How do you grip a protein surface made largely of β-strands, where short hydrophobic side chains sit among threonines, charged groups and backbone atoms? A binder has to cover the greasy patches while giving the polar groups something in exchange for the water they lose. That is the problem posed by this site on a bacterial MaoC-like domain-containing protein.

Target sequence: MGRYFEEFNTGDVIESPSRVVTAEDIDTFVRLTGDNNRLHTDDAFAQSQGFPRRIAHGALVLSVATGLAWQTGILEDTTRAFRGITDWKFTLPVHPGDAIRIRGTITELKAYPRMKSGAVSIGLTVLNDAGQIVCTGSLNMLMAMRPAV

The starting design is a 67-residue minibinder that meets the site with two helices.

Starting sequence: SEEDEEENAAMMAEYRAMMKEQQELAEEMEEFKEKNGGYTPEMEAKREKLSKEFNALLDRMAKRMAR

Backbone model:
């Protein structure tokens, strides 16, 4: 069971497991979305653009990061809504074979008692296995309050 | 406690300041790359330093939680 709104505190840090982003992940995302930009599909083209190899889609990295946030367990069965994503900035490329993980920080809490819910903002930092930040942003969630006794 | 609340607010202010600094550097670096085709070693070193400092802040925040 995830956290009810009342169980979040600003400044809490949440850690995920690590996940390798594979060449197969990238190829699958191309097939799924149709985004076959040569930066994602062609090492020689990526090299001509100043990268050592082809790069994962920013959107794939974002999608993997939201999955890692889920895997922390804090959102399970207590999420009322995924309200949005704000201020996502991509700062380093992710190549096939790179591992990523997240460090989440609770940055804002706002109660909506009449809805028996509260808004929770989670600042995400996505890190590679060298500890470098590859992207940052916020997940904006609406979380259930504890059921009445 | 009032002391715990003040301590948390100070840490959150540091978190927000460091996040802003990182995002501003990322924007500066992207603009520089667009104009010049790459980054300077100084810019890359600054990015690495900020990343390490931010991770250290998160480590301190996580450690405080465990108390």
């Amino acid at each position: 069971m995830g956290r009810y709104f009342e169980e979040f505190n600003t400044g809490d840090v949440i850690e995920s497991p690590s996940r390798v982003v594979t060449a197969e992940d990238i190829d699958t995302f191309v097939r799924l979305t149709g985004d076959n930009n040569r930066l994602h599909t062609d090492d020689a083209f990526a090299q001509s653009q100043g990268f050592p190899r082809r790069i994962a889609h920013g959107a794939l990295v974002l999608s993997v990061a939201t999955g890692l946030a889920w895997q922390t367990g804090i959102l399970e069965d207590t999420t009322r809504a995924f309200r949005g994503i704000t201020d996502w900035k991509f700062t380093l490329p992710v190549h096939p074979g790179d591992a990523i993980r997240i460090r989440g920080t609770i940055t804002e809490l706002k109660a909506y008692p009449r809805m028996k819910s509260g808004a929770v903002s989670i600042g995400l930092t996505v890190l590679n296995d060298a500890g470098q930040i590859v992207c940052t942003g916020s997940l904006n969630m609406l979380m259930a309050m504890r059921p009445a006794v | 406690s009032e002391e715990d609340e003040e301590e948390n607010a100070a840490m959150m202010a540091e978190y927000r300041a460091m996040m802003k600094e990182q995002q501003e550097l990322a924007e500066e670096m992207e603009e520089f790359k667009e104009k010049n085709g790459g980054y300077t070693p100084e810019m890359e070193a600054k990015r690495e330093k900020l990343s390490k400092e931010f991770n250290a802040l998160l480590d301190r925040m996580a450690k405080r939680m465990a108390r």

All structures and effects on binding described here come from computer prediction, not from experiments. Each round changes the parent sequence, meaning the best design so far. Residues belong to the binder unless they are introduced as the target's.

## Round 1: Y15L/R47K

On helix 1, Y15 lies against target T105 and T107. On helix 2, R47 touches target L92 and hydrogen-bonds to the backbone of target T91. Does Y15L/R47K make a better or a worse binder?

Result: A far worse one in the prediction, with no reliable placement on the target. Leucine may cover the threonines poorly, or lysine may miss the backbone bond, but the two effects cannot be separated.

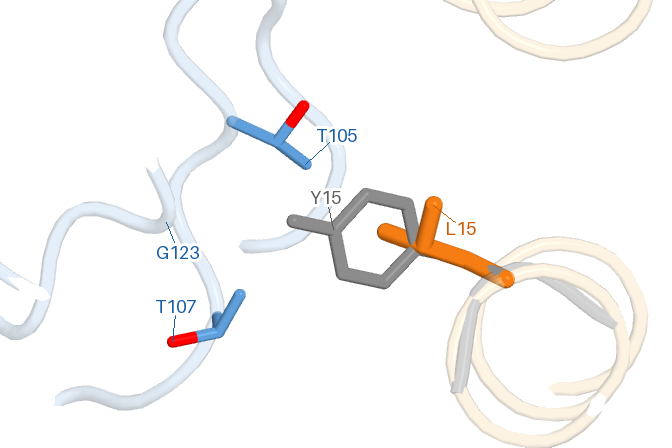
Y15L laid onto the parent's pose, with the old side chain gray, the new one orange, and target T105, T107 and G123 blue. Throughout, dashed lines are the polar contacts of just the one model drawn; some don't hold up in repeat predictions, and the text doesn't count them.

## Round 2: S51Q/L58F

On helix 2, S51 hydrogen-bonds to the target backbone at G131 and I133, and L58 rests on target R103. Does S51Q/L58F retain less affinity than the parent sequence?

Result: Yes, it is predicted to retain less. F58 reaches more of the target, including V13 and E15, but Q51 keeps only the bond to target I133, and N8 and E48 each lose a hydrogen bond. The extra bulk may shift how the helices sit.

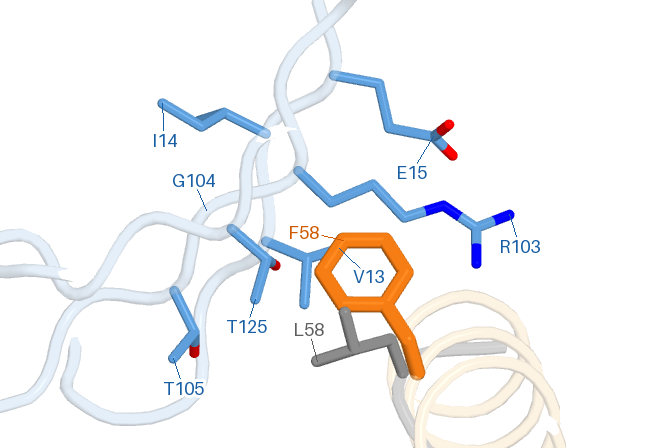
L58F beside target V13, E15, R103 and G104.

## Round 3: M12L/N55Q

M12 nestles against target G11, T105 and T107, while N55 hydrogen-bonds to target R103 and G131. Would M12L/N55Q help or hurt the interaction?

Result: Hurt, badly, with no convincing complex predicted. Both changes look conservative, but a branched leucine may not fit where methionine bends, and an extra carbon could misplace the amide.

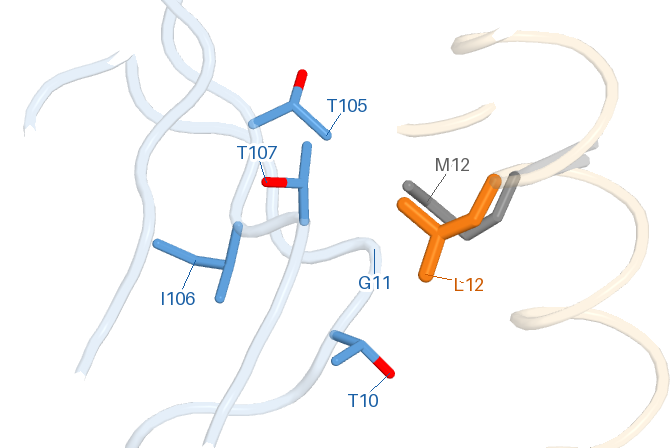
M12L beside target G11, T105 and T107.

## Round 4: E48L/A62L

E48 hydrogen-bonds to target Q132, and A62, late in helix 2, touches target V13. Is the binder better or worse with E48L/A62L?

Result: Worse, as modelled. L62 still meets target V13, but L48 only grazes target Q132, and S51 loses its bond to target G131. Giving up polar contacts is a plausible cost.

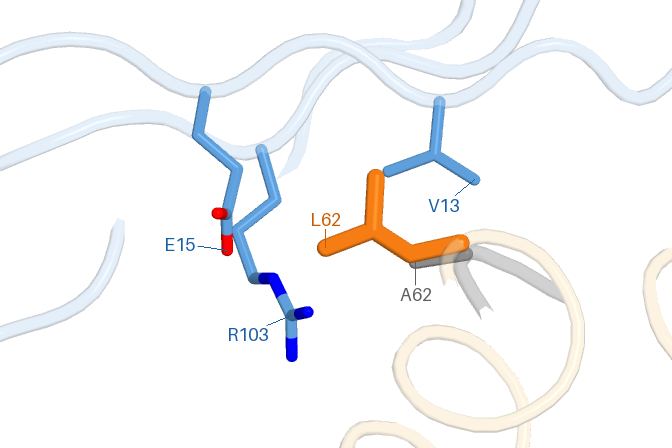
A62L beside target V13, E15 and R103.

## Round 5: Q23N/A26L

On helix 1, Q23 leans on target K89, and A26 just brushes target T91. Does Q23N/A26L hold less affinity than the parent sequence?

Result: Yes, its computed affinity is lower. Both new side chains touch target K89, and L26 also covers target T91, but the salt bridge from E27 to that lysine disappears, as does one S51 backbone bond. The added packing apparently fails to repay those losses.

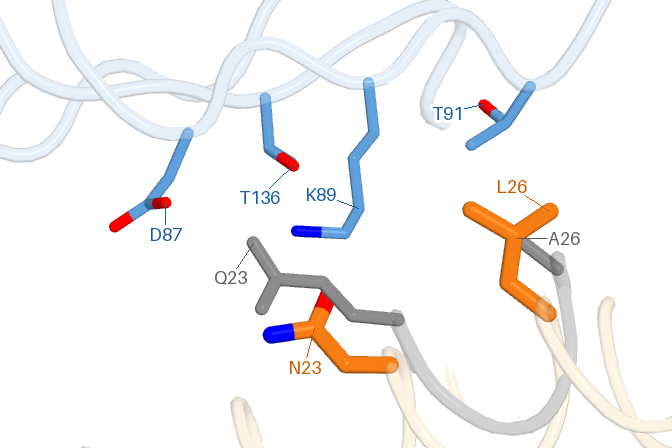
Q23N/A26L beside target D87, K89, T91 and T136.

## Round 6: A62L/M65Q

A62 touches target V13, and one turn along, M65 lies over target D12 and V13. Would A62L/M65Q help or hurt?

Result: Help, according to the prediction, and this becomes the parent sequence. Both positions keep their contacts, and Q65 adds a hydrogen bond to the backbone of target V13. An amide likely suits this strand because it can pair with the main chain. A62L has now appeared in a loss and a gain, so its own contribution is unclear.

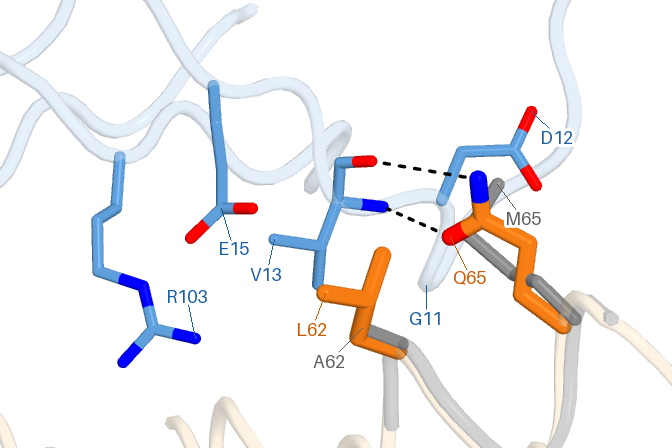
A62L/M65Q beside target D12, V13 and E15.

## Round 7: N8S/A26N/L58I

N8 hydrogen-bonds twice to target T10, A26 skims target T91, and L58 contacts target R103. Does N8S/A26N/L58I give a better or a worse binder?

Result: A worse predicted binder. N26 settles against target T91 and I58 adds target V13, but S8 hardly reaches target T10, and N55 loses a bond to target R103. The lost hydrogen bonds may outweigh the new packing.

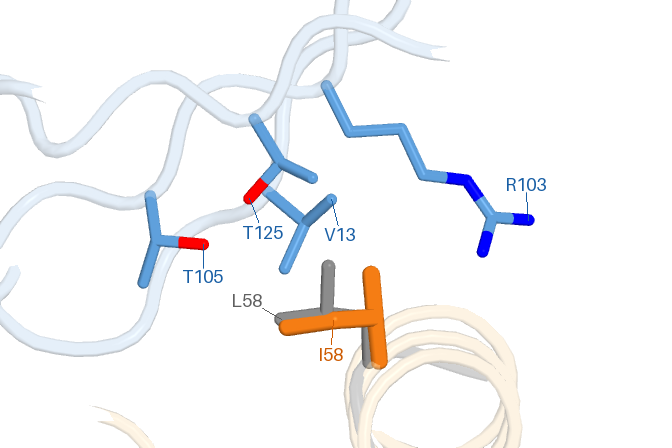
L58I beside target V13, R103, T105 and T125.

## Round 8: Y15R/Q65P

Y15 covers target T105 and T107, and Q65 bonds to the backbone of target V13. Does Y15R/Q65P retain less affinity than the parent sequence?

Result: Yes, far less is predicted, and no dependable binding position emerges. Proline cannot donate glutamine's hydrogen bond and tends to disrupt helices, while arginine replaces a ring with a flexible, charged chain. Either could be responsible.

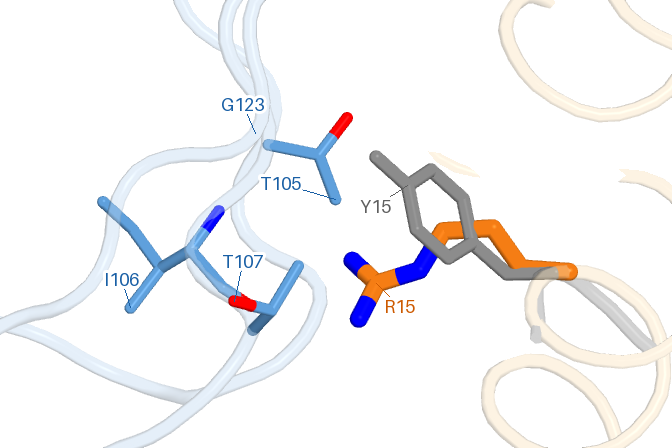
Y15R laid onto the parent's pose, beside target T105, I106, T107 and G123.

## Round 9: S51N/M61R

S51 sits against target I133, and M61 against target G11 and V13. Would S51N/M61R help or hurt the interaction?

Result: Hurt, in the model. R61 keeps methionine's contacts and adds a salt bridge to target D12 and a bond to the backbone of target G11. N51 still touches target I133, but R47 leaves target L92 and N8 loses a hydrogen bond. Position 51 may have too little room for asparagine.

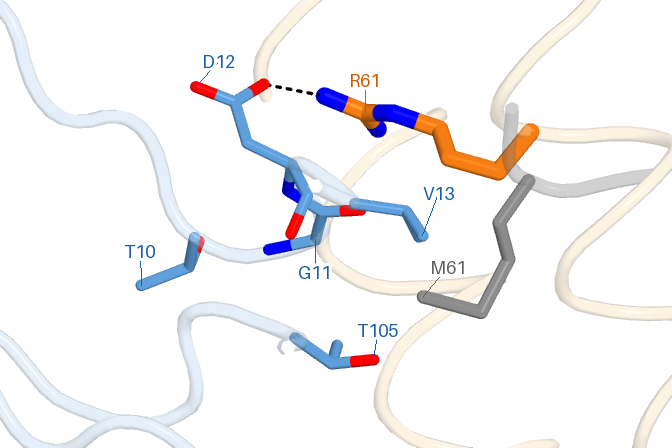
M61R beside target G11, D12 and V13.

## Round 10: Q22I/M61R

Q22, on helix 1, scarcely reaches target I133, and M61 again starts against target G11 and V13. Is Q22I/M61R a better or a worse binder?

Result: A better one by prediction, and both changes carry forward. R61 again bonds to target G11 and pairs with target D12, while I22 makes only glancing contact. Nearby, Q23 gains a hydrogen bond to target T136. Arginine plausibly fits because its stem packs like methionine and its tip complements the acid. Comparison with round 9 suggests that S51N is harmful, Q22I is useful, or both.

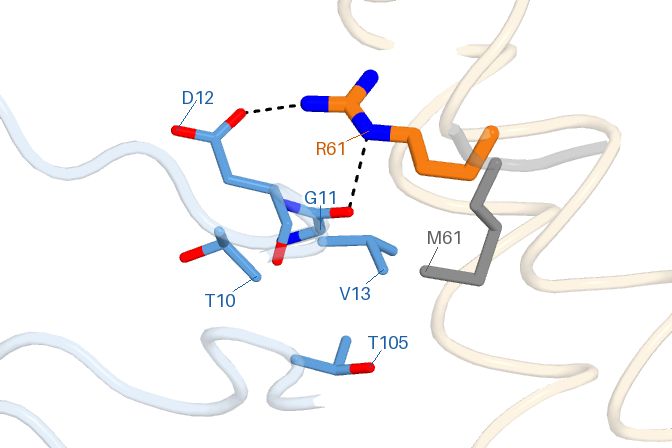
M61R with target T10, G11, D12 and V13.

## Round 11: E27W/L62N

E27 forms a salt bridge with target K89, and L62 lies over target V13 and E15. Does E27W/L62N keep less affinity than the parent sequence?

Result: Yes, much less is expected, and the binder cannot be placed with confidence. Tryptophan removes a charge pair and asparagine puts a polar group by a valine, so both ends of the interface may suffer.

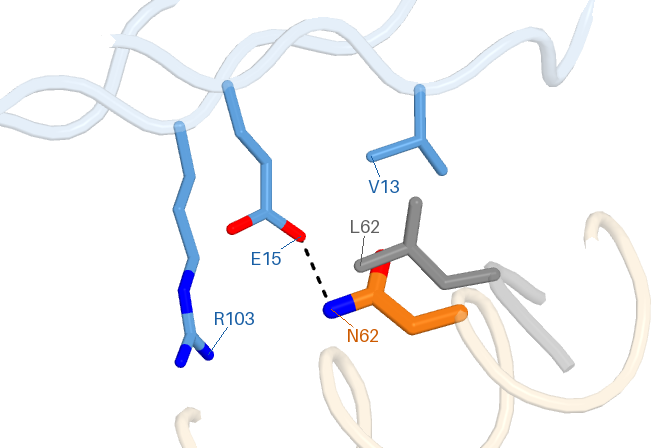
L62N beside target V13, E15 and R103.

## Round 12: M12E/Y15L

M12 touches target T10, G11 and T107, next to Y15 on target T105 and T107. Would M12E/Y15L help or hurt?

Result: Hurt severely, leaving no credible modelled complex. Burying a carboxylate without a positive partner is costly, and losing the neighbouring ring probably compounds the damage.

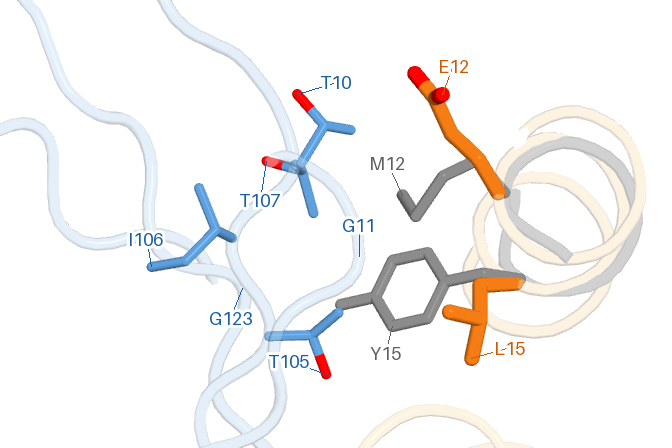
M12E/Y15L laid onto the parent's pose, beside target G11, T105 and T107.

## Round 13: R16Y/D59G

R16 hydrogen-bonds to the backbone of target T107, and D59 pairs with target R103. Does R16Y/D59G make the binder better or worse?

Result: Far worse in the prediction, which finds no trustworthy arrangement. Each helix may lose a polar anchor, and glycine could also loosen helix 2.

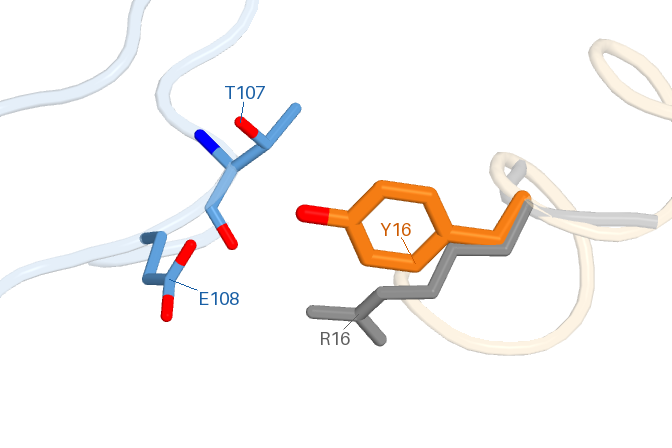
R16Y laid onto the parent's pose, beside target T107 and E108.

## Round 14: Q23R/E27D/F54M

Q23 hydrogen-bonds to target D87 and T136, E27 pairs with target K89, and F54 covers target T125 and I133. Does Q23R/E27D/F54M retain less affinity than the parent sequence?

Result: No, it is predicted to hold more, and all three changes are kept. D27 preserves the salt bridge, but R23 makes only faint contact and M54 keeps just target I133. Elsewhere, M12 regains target T105 and S51 bonds to the backbone of target I133. The helices may seat better, though contacts at the changed positions do not explain the gain.

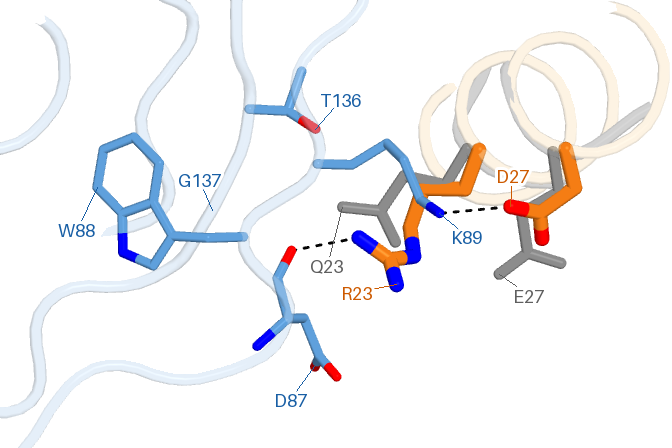
Q23R/E27D beside target D87, K89 and T136.

## Round 15: S51M/Q65V

S51 and Q65 hydrogen-bond to the target backbone, at I133 and V13 respectively. Would S51M/Q65V help or hurt?

Result: Hurt, by a large computed margin. M51 lies against target Q132 and I133, V65 has no lasting contact, and the E48 hydrogen bond and R61 salt bridge vanish. Neither new side chain can replace the backbone bonds, which likely contributes.

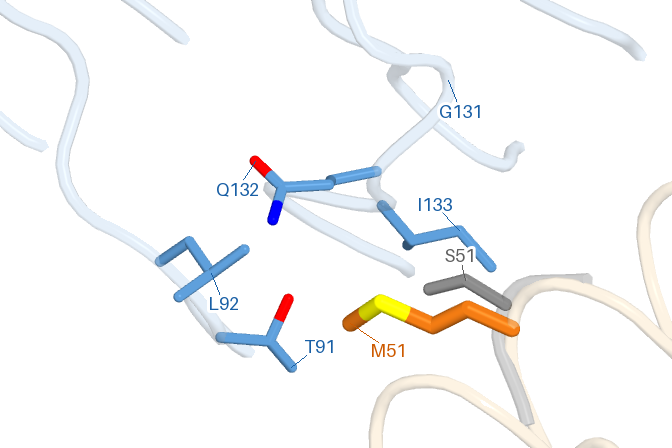
S51M beside target G131, Q132 and I133.

## Round 16: Y15S/D59Q

Y15 spans target T105 and T107, and D59 balances the charge of target R103. Is the binder better or worse with Y15S/D59Q?

Result: Much worse, as predicted, with its position on the target uncertain. Serine is probably too small to cover both threonines, and neutral glutamine cannot form a salt bridge.

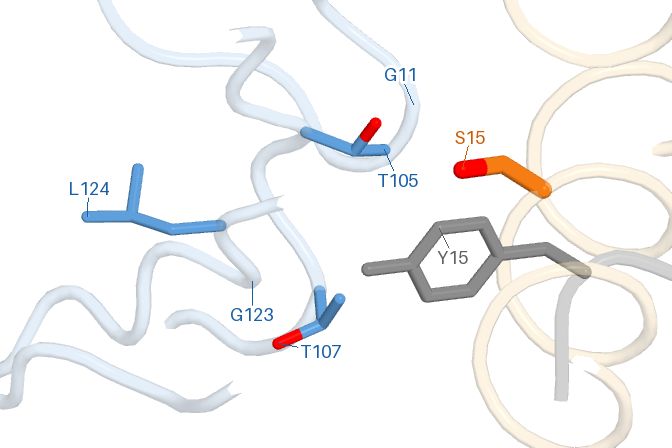
Y15S beside target T105, T107 and G123.

## Round 17: A26V/D27A

A26 touches target K89, and D27 forms a salt bridge with it. Does A26V/D27A retain less affinity than the parent sequence?

Result: Yes, the modelled affinity falls. V26 contacts target T91 instead, and A27 makes no consistent contact. With the rest of the interface unchanged, the missing charge pair is the simplest explanation.

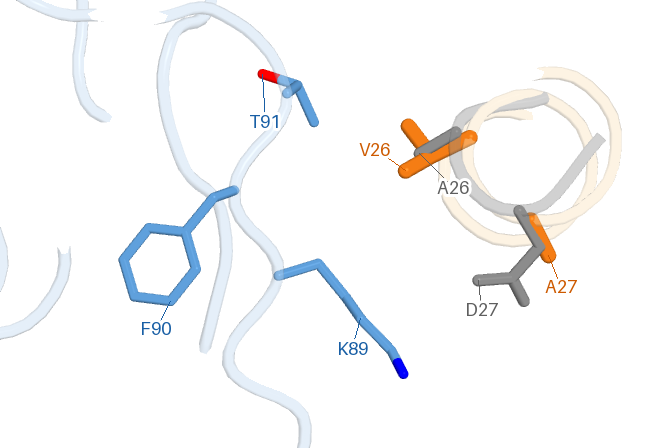
A26V/D27A beside target K89, F90 and T91.

## Round 18: A26S/R47N

A26 rests on target K89, and R47 on target L92. Would A26S/R47N help or hurt?

Result: Neither, really; predicted binding is comparable, and the parent sequence stays. S26 bonds to the backbone of target F90, and N47 to target T91 and the backbone of target I133. These new bonds may only repay the cost of displacing water.

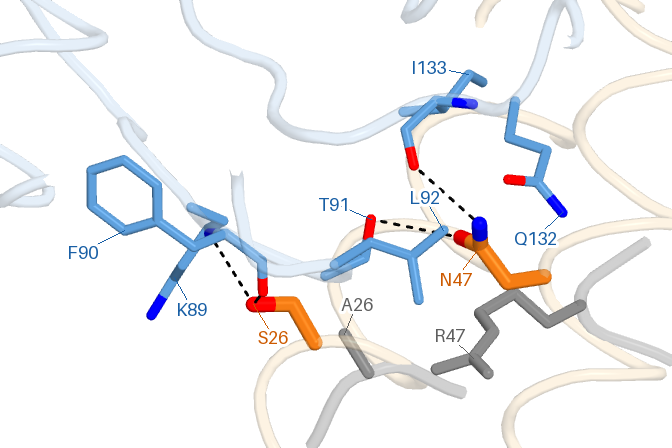
A26S/R47N beside target F90, T91, L92 and I133.

## What the target wants

The best design comes from round 14 and carries Q22I/Q23R/E27D/F54M/M61R/A62L/M65Q. It is predicted to bind far better than the start, with a confidently modelled interface.

Final sequence: SEEDEEENAAMMAEYRAMMKEIRELADEMEEFKEKNGGYTPEMEAKREKLSKEMNALLDRRLKRQAR

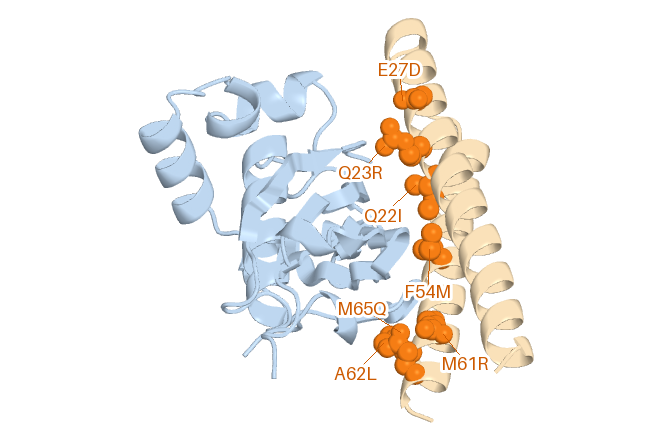
The final complex, with the target pale blue, the binder pale orange, and side chains that differ from the start as orange spheres.

Because changes always come in groups, preferences at single positions are inferences. On helix 1, the predictions favor flexible, nonpolar M12 and aromatic Y15 over target T105 and T107, with N8 and R16 bonding to the nearby target backbone. They also favor an acid at 27 facing target K89.

On helix 2, they favor polar E48 beside target Q132, a small serine at 51 and a nonpolar residue at 54 against target I133, and N55 and acidic D59 at target R103. Around target G11, D12 and V13, the preferred set is arginine at 61, leucine at 62 and glutamine at 65, which combines packing, backbone hydrogen bonds and a charge pair.

The predictions argue against replacing M12 or Y15, enlarging S51, neutralizing 27 or 59, and putting glycine or proline into helix 2. On this surface, they generally disfavor extra packing bought at the price of a salt bridge or a backbone hydrogen bond.